Tuning a helical minibinder against a MarR family regulator

The starting design is a 73-residue minibinder whose two helices lie against a helical face of a DNA-binding MarR family transcriptional regulator from Herbiconiux. All structures and binding outcomes here come from computation, not measurement.

Target sequence: MLNDHAERLGSGDVLDALQEYLASRTALRRLIRAETELSDSAWNALVELRAEGEQGRSLTPKELASRLQLRSASITALIDKLVRLGHVDRTTSSVDRRGLSLSITDSGIEFIDRHDRAREPEQAVAARLDPTAAELVVRVLDELSSAAGRSFSAAE

Starting binder: SNEEREIRARRLIRRLRRQLRRLRRMLRRVERSGDDSESSRTIIVTLELLIRLVEAPLAVAESMLESMERARQ

This is the structural model for those sequences.
């Protein structure tokens, strides 16, 4: 249902532009996290624990590993580092005393807030979107996500 | 190191500026066509949004580089 102008522009041009934006966004996030001297996984762990803490919850190491798609050995080393840096606490907060829970500290929250510059600029752009424009953007992104899923399956 | 971070920031800024120029050219091309179809309107809105989305990280990266340069003095 796209007209001939979309084809003249090159059918892949919009997809290429979106993919370039996403790659640049990833590179910016890595640059911001490098300023903190934390690995991408360590940074993502803090973000997850902050989100849970905002809802009054904590995560076990197993739950955190599952969310980050990390192996057990990797999550242990990562948690040890974050505890040493003072950004994460281990606590016994459930009926299972051996099931330690992880929570972000005030130090960890401050650390994220100071260094999450990429999130703040995007939030400001999103907040100024007209509702009609926001609906169109969501539709375009949903269609691209579905098409990417089909392309991956078809390449098998 | 601070030097590696500056190099990465400069590379990112160049990529974002190139991407922004490409998006702006694409937008002008569609606008000059004069096509008022629903498809053309959708492409224009999408390109305008992508331009705004690229401008935000560019501003952040430029600010970070400027800060890194001041710290060397």
């Amino acid at each position: 249902m796209l007209n001939d102008h979309a084809e003249r522009l090159g059918s892949g041009d919009v997809l290429d532009a979106l993919q370039e934006y996403l790659a640049s966004r990833t590179a910016l996030r890595r640059l911001i996290r490098a300023e903190t001297e934390l690995s991408d996984s360590a940074w993502n762990a803090l973000v997850e624990l902050r989100a849970e803490g905002e809802q009054g919850r904590s995560l076990t190491p197993k739950e955190l590993a599952s969310r980050l798609q990390l192996r057990s050995a990797s999550i242990t080393a990562l948690i040890d580092k974050l505890v040493r840096l003072g950004h994460v606490d281990r606590t016994t907060s459930s009926v299972d005393r051996r099931g330690l829970s992880l929570s972000i500290t005030d130090s960890g929250i401050e650390f994220i807030d100071r260094h999450d510059r990429a999130r703040e600029p995007e939030q400001a752009v999103a907040a100024r979107l007209d509702p009609t424009a926001a609906e169109l953007v969501v539709r375009v992104l949903d269609e691209l996500s579905s098409a990417a899923g089909r392309s991956f399956s078809a390449a098998e | 190191s601070n030097e590696e971070r500056e190099i990465r920031a400069r590379r990112l800024i160049r990529r974002l500026r190139r991407q922004l120029r490409r998006l702006r050219r694409m937008l002008r091309r569609v606008e000059r066509s004069g096509d008022d179809s629903e498809s053309s309107r959708t492409i224009i809105v999408t390109l305008e949004l992508l331009i705004r989305l690229v401008e935000a990280p560019l501003a952040v990266a430029e600010s970070m580089l400027e800060s890194m340069e001041r710290a060397r003095q």

The binder's first helix follows the target from Leu9 to Glu35, with binder Arg22 forming a salt bridge to target Glu20. Its second helix presents a largely hydrophobic stripe, including Leu49, Leu50, Leu53 and Met64, to target residues such as Leu18, Tyr21, Leu31 and Val137. Every mutant changes the binder and is compared with the reference, the best design so far.

Once S67E is introduced, the binder is predicted to bind more tightly. Ser67, late in the second helix, has no lasting contact with the target. Glutamate reaches target Arg117 and forms a salt bridge, while binder Met64 also settles against that arginine. These gains seem to outweigh the nearby negative charge of target Glu35. The mutant becomes the reference.

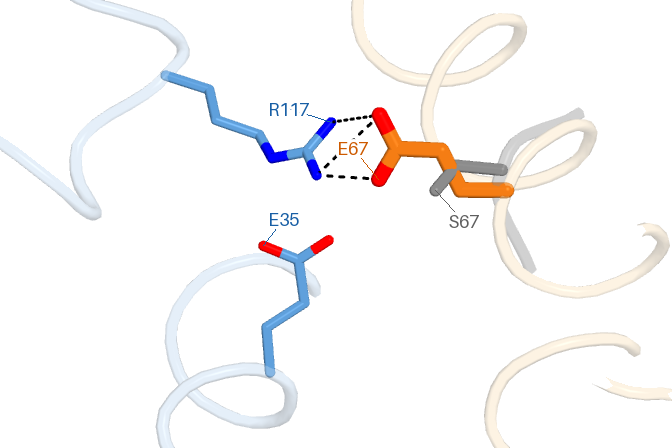
S67E near target Glu35 and Arg117, with the old side chain in gray, the new one in orange and target residues in blue. Only one of the repeated predictions is pictured each time, with dashes for its possible hydrogen bonds; the discussion ignores those that don't recur across predictions.

Introduced together, L53K and M64A are a large setback for predicted binding. Leu53 rests against target Tyr21 and Val125, and Met64 against Leu31, Ile32, Glu35 and Arg117. The mutant cannot be placed reliably on the target. Putting a charge in a greasy patch and trimming a long side chain could each hurt, but their effects cannot be separated.

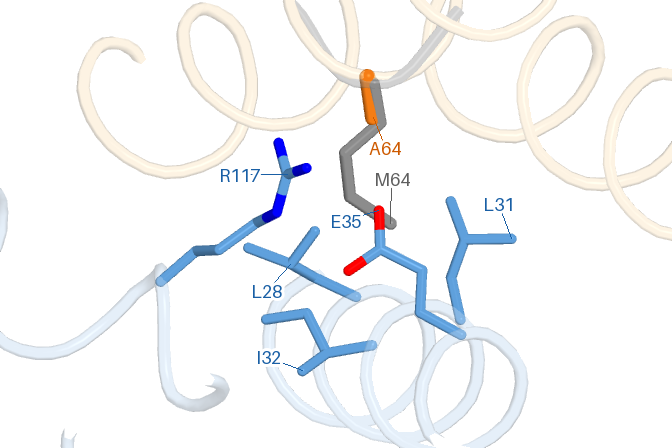
M64A laid onto the earlier design's pose, with target Leu28, Leu31, Ile32, Glu35 and Arg117.

In terms of predicted binding, R22F with L50F is a long step backward. Again, no dependable binding arrangement emerges. The first change removes the charge that pairs with target Glu20, and the second puts a bulky ring where leucine fits against target Ala17 and Leu18. Either or both may be responsible.

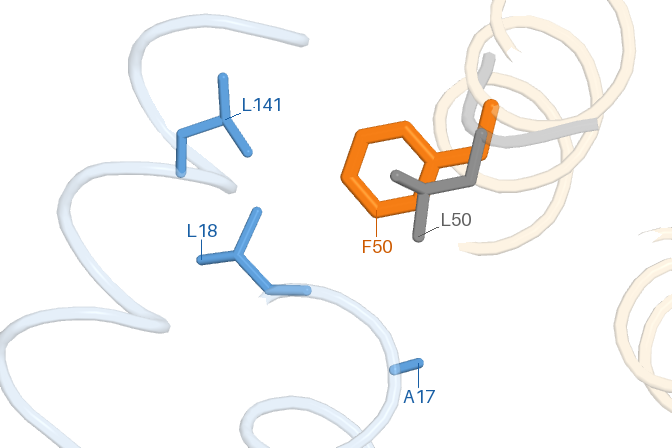
L50F with target Ala17, Leu18 and Leu141.

As far as modelled binding goes, P57H is highly beneficial. Pro57 only grazes target Tyr21 and Leu28. Histidine nestles among Tyr21, Arg25, Leu28 and Glu122, and hydrogen bonds to Glu122. Binder Leu50 and Leu53 gain contacts too. A polar ring appears to suit this partly charged pocket, and removing a mid-helix proline may also steady the binder. This is the new reference.

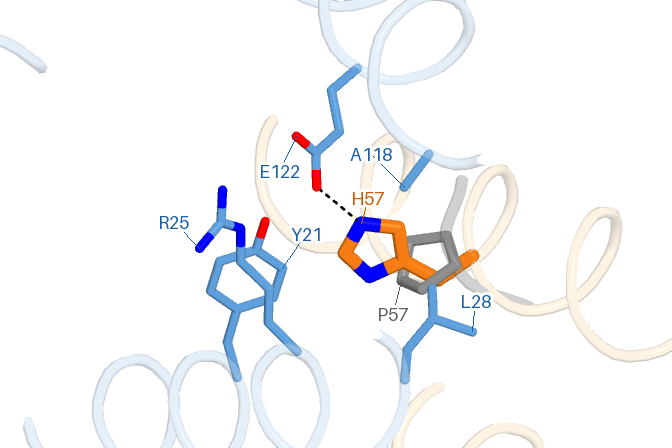
P57H among target Tyr21, Arg25, Leu28, Ala118 and Glu122.

The next mutant combines M26R and A61W, and its predicted binding is stronger than the reference's. Met26 touches target Leu9 and Asp13, whereas arginine gives up Leu9 and forms a salt bridge with Asp13. Ala61 hardly reaches target Leu28, whereas tryptophan covers Ala27, Leu28 and Leu31 and hydrogen bonds to Ser24. The binder also shifts, bringing its Arg15 into a salt bridge with target Glu20. The credit belongs to the pair, and both changes carry forward.

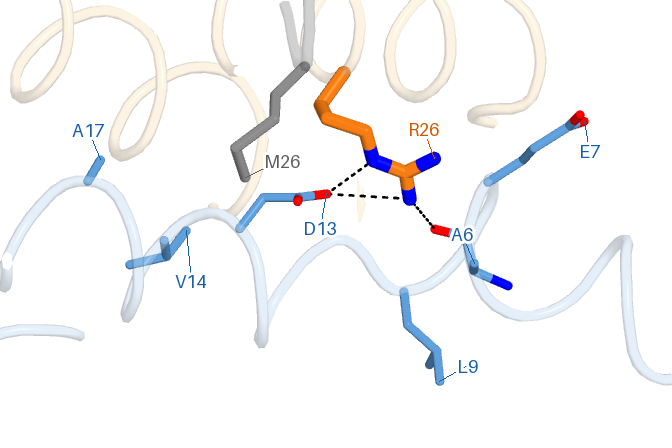
M26R with target Leu9, Asp13 and neighboring residues.

With R26L introduced, the binder is expected to bind far more weakly. Leucine cannot replace the salt bridge to target Asp13, and the mutant finds no trustworthy position. The earlier methionine managed without a charge, so the binder may have come to rely on this bridge in its shifted position.

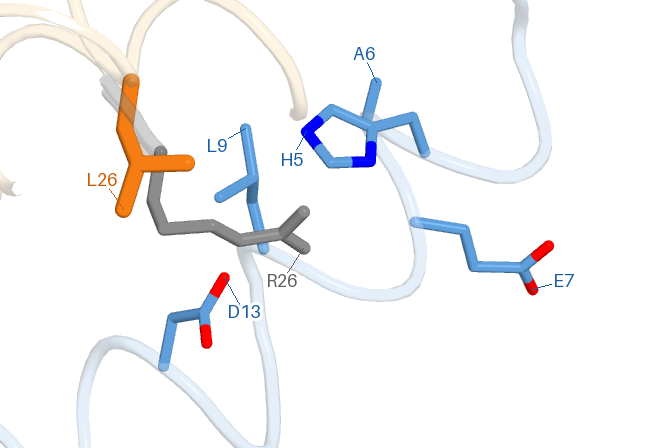
R26L with target Leu9, Asp13 and neighboring residues.

Introduced at the same position, R26Y is a major setback for computed binding. Tyrosine leans on target Gly10 instead of pairing with Asp13, and binder Thr46, Val54 and Val60 each lose a contact. A ring seems a poor substitute for the charge, and Arg26 stays.

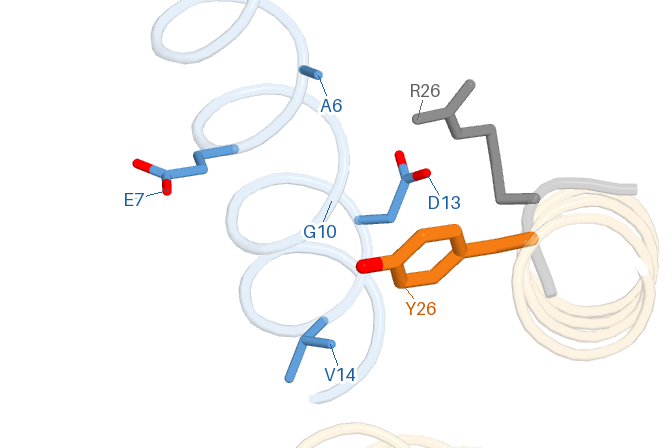
R26Y near target Gly10, Asp13 and Val14.

In terms of predicted binding, R52K is neither a gain nor a loss. Arg52, on the second helix, touches target Val125 and sits near the like charge of Arg128. Lysine keeps the Val125 contact and avoids that close approach, with no clear benefit. The reference keeps its arginine.

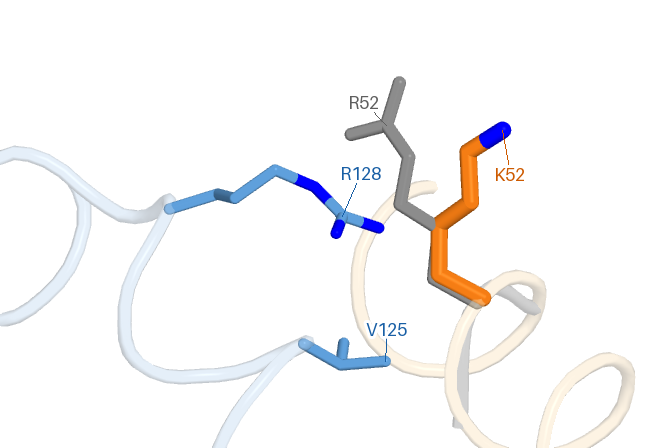
R52K beside target Val125 and Arg128.

For modelled binding, R15M is strongly detrimental. Methionine trades the salt bridge with target Glu20 for a contact with Ser24, and the binder moves. Its first helix picks up new contacts, but Thr46 and Leu47 on the second lose some. The bridge probably helps hold the binder in register.

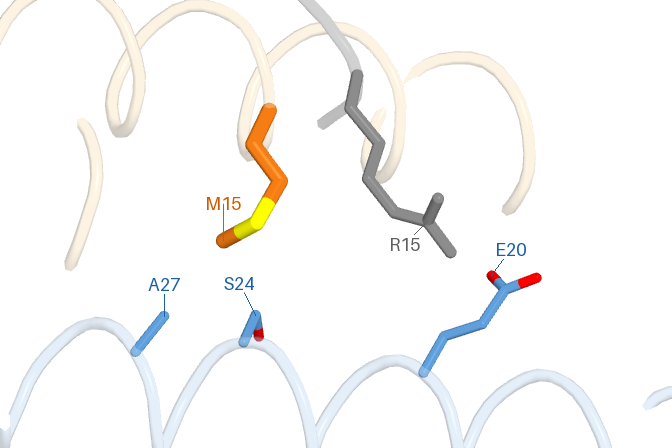
R15M with target Glu20, Ser24 and Ala27.

The E67Y mutant comes next, and its predicted binding is much weaker than the reference's. By now Glu67 only brushes target Arg117, and tyrosine makes no lasting contact. Farther away, the bridge from binder Arg15 to target Glu20 disappears. The glutamate may help through longer-range attraction, but its local contacts do not explain so large a drop.

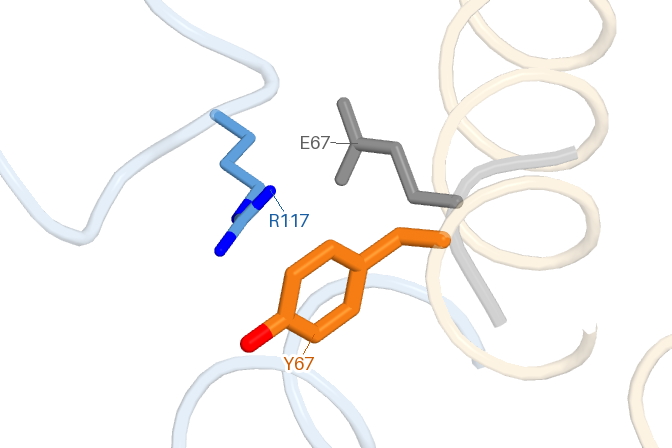
E67Y near target Arg117.

Once R29I is introduced, the binder is predicted to be neither tighter nor weaker. Neither side chain holds on to the target from this spot on the first helix, which may be why the swap is tolerated. Binder Met64 gains a contact with target Leu28, but the reference is unchanged.

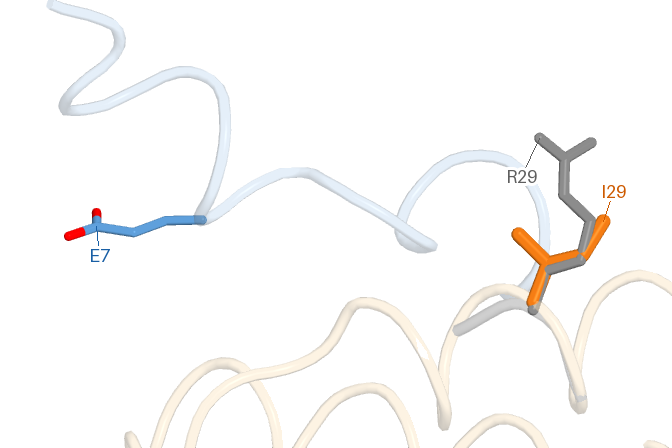
R29I near target Glu7.

Introduced together, Q19R and S33F are neutral for predicted binding. Gln19 already touches target Glu20, and arginine adds a salt bridge there, while position 33 stays clear of the target. Binder Arg5 and Trp61 both lose touch with target Leu31. Those losses may offset the bridge, or Glu20 may already be well served by binder Arg15. Neither change is kept.

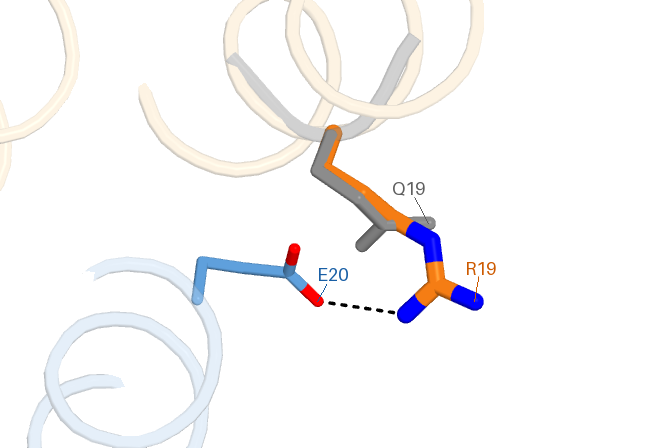
Q19R beside target Glu20.

In terms of computed binding, R15N with R52D is a big step backward. Asparagine loses the bridge to target Glu20, and the binder shifts. Aspartate keeps the contact with target Val125 but forms no bridge to Arg128, despite its opposite charge. The result echoes R15M, which makes losing Arg15 a likely cause, though R52D may contribute.

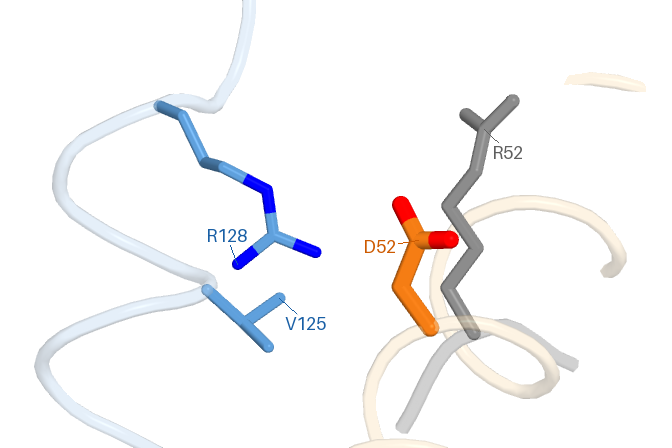
R52D beside target Val125 and Arg128.

As far as predicted binding goes, E38Q with T46V is very detrimental. Glu38, at the start of the second helix, touches target Leu136 and forms a salt bridge with Arg139, and uncharged glutamine does neither. Val46 keeps threonine's contact with target Val140 but loses Val14, as does neighboring binder Leu47. Both changes preserve size, yet together they seem to loosen this end of the interface.

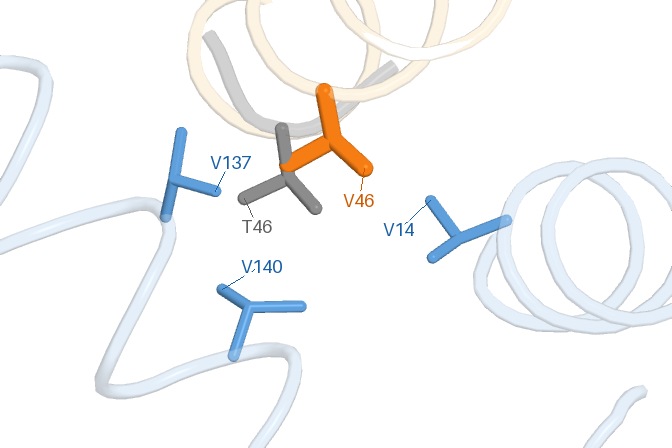
T46V with target Val14, Val137 and Val140.

Next is the mutant carrying L53V and E67M, whose modelled binding is far weaker than the reference's. Leu53 spans target Tyr21, Glu122 and Val125, while the shorter valine reaches only Tyr21. Methionine gives up the glutamate's faint contact with target Arg117. Both positions have appeared in other losing mutants, so neither change can take the blame alone.

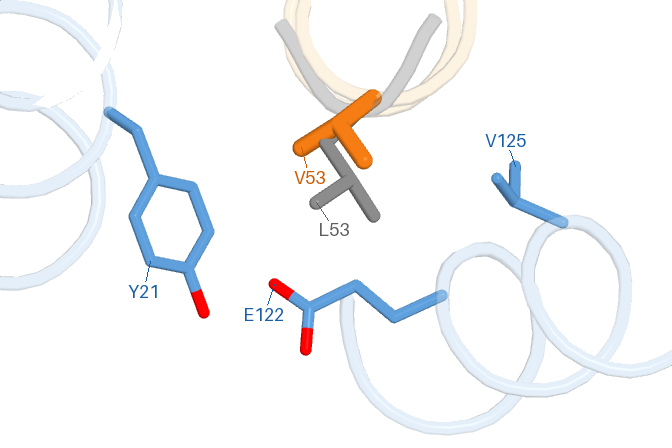
L53V with target Tyr21, Glu122 and Val125.

Once R22N is introduced, the binder is expected to be much weaker. In the reference, Arg22 lies against target Asp16 and forms a salt bridge with it. Asparagine is shorter and uncharged, and the mutant has no reliable placement. Together with the mutant containing R22F, this suggests that the acidic surface calls for a long, positive side chain here.

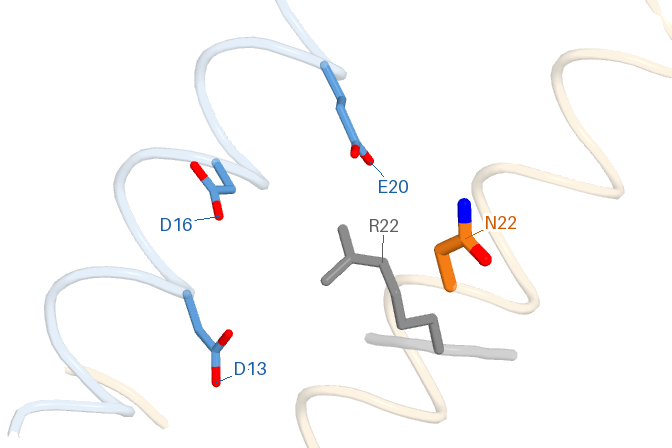
R22N near target Asp13, Asp16 and Glu20.

The best design overall carries M26R, P57H, A61W and S67E. It is predicted to bind far better than the start, with a confidently modelled interface.

Final binder: SNEEREIRARRLIRRLRRQLRRLRRRLRRVERSGDDSESSRTIIVTLELLIRLVEAHLAVWESMLEEMERARQ

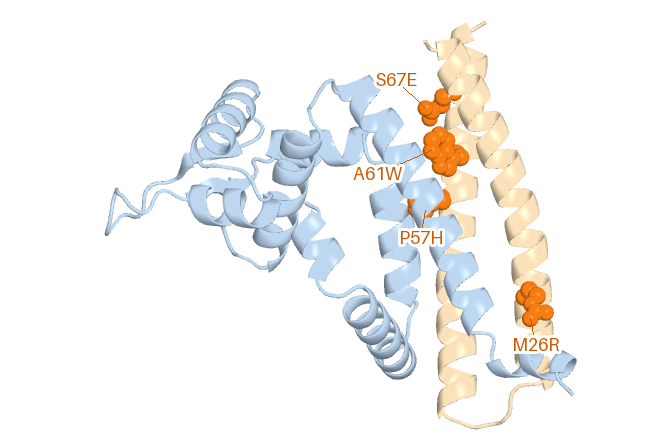
The final complex, with the target in pale blue, the binder in pale orange and side chains that differ from the start as orange spheres.

For this target, the predictions favor a row of positive charges beside a well-fitted hydrophobic stripe. On the binder's first helix, Arg15, Arg22 and Arg26 pair with target Glu20, Asp16 and Asp13, respectively. On the second, Thr46, Leu49, Leu50, Leu53 and Met64 cover the target's nonpolar patches. Position 57 suits a polar ring that can hydrogen bond to target Glu122 and Ser24, and position 61 accommodates tryptophan over target Leu28, although that change is only tested in a pair. Glutamate is favored at 67, near target Arg117, and probably at 38, opposite target Arg139.

The predictions argue against neutralizing those arginines or glutamates and, with less certainty because the changes come in pairs, against shrinking, enlarging or charging the stripe's leucines and methionine. Binder positions 19, 29, 33 and 52 tolerate some substitutions, but none of those tried brings a predicted gain.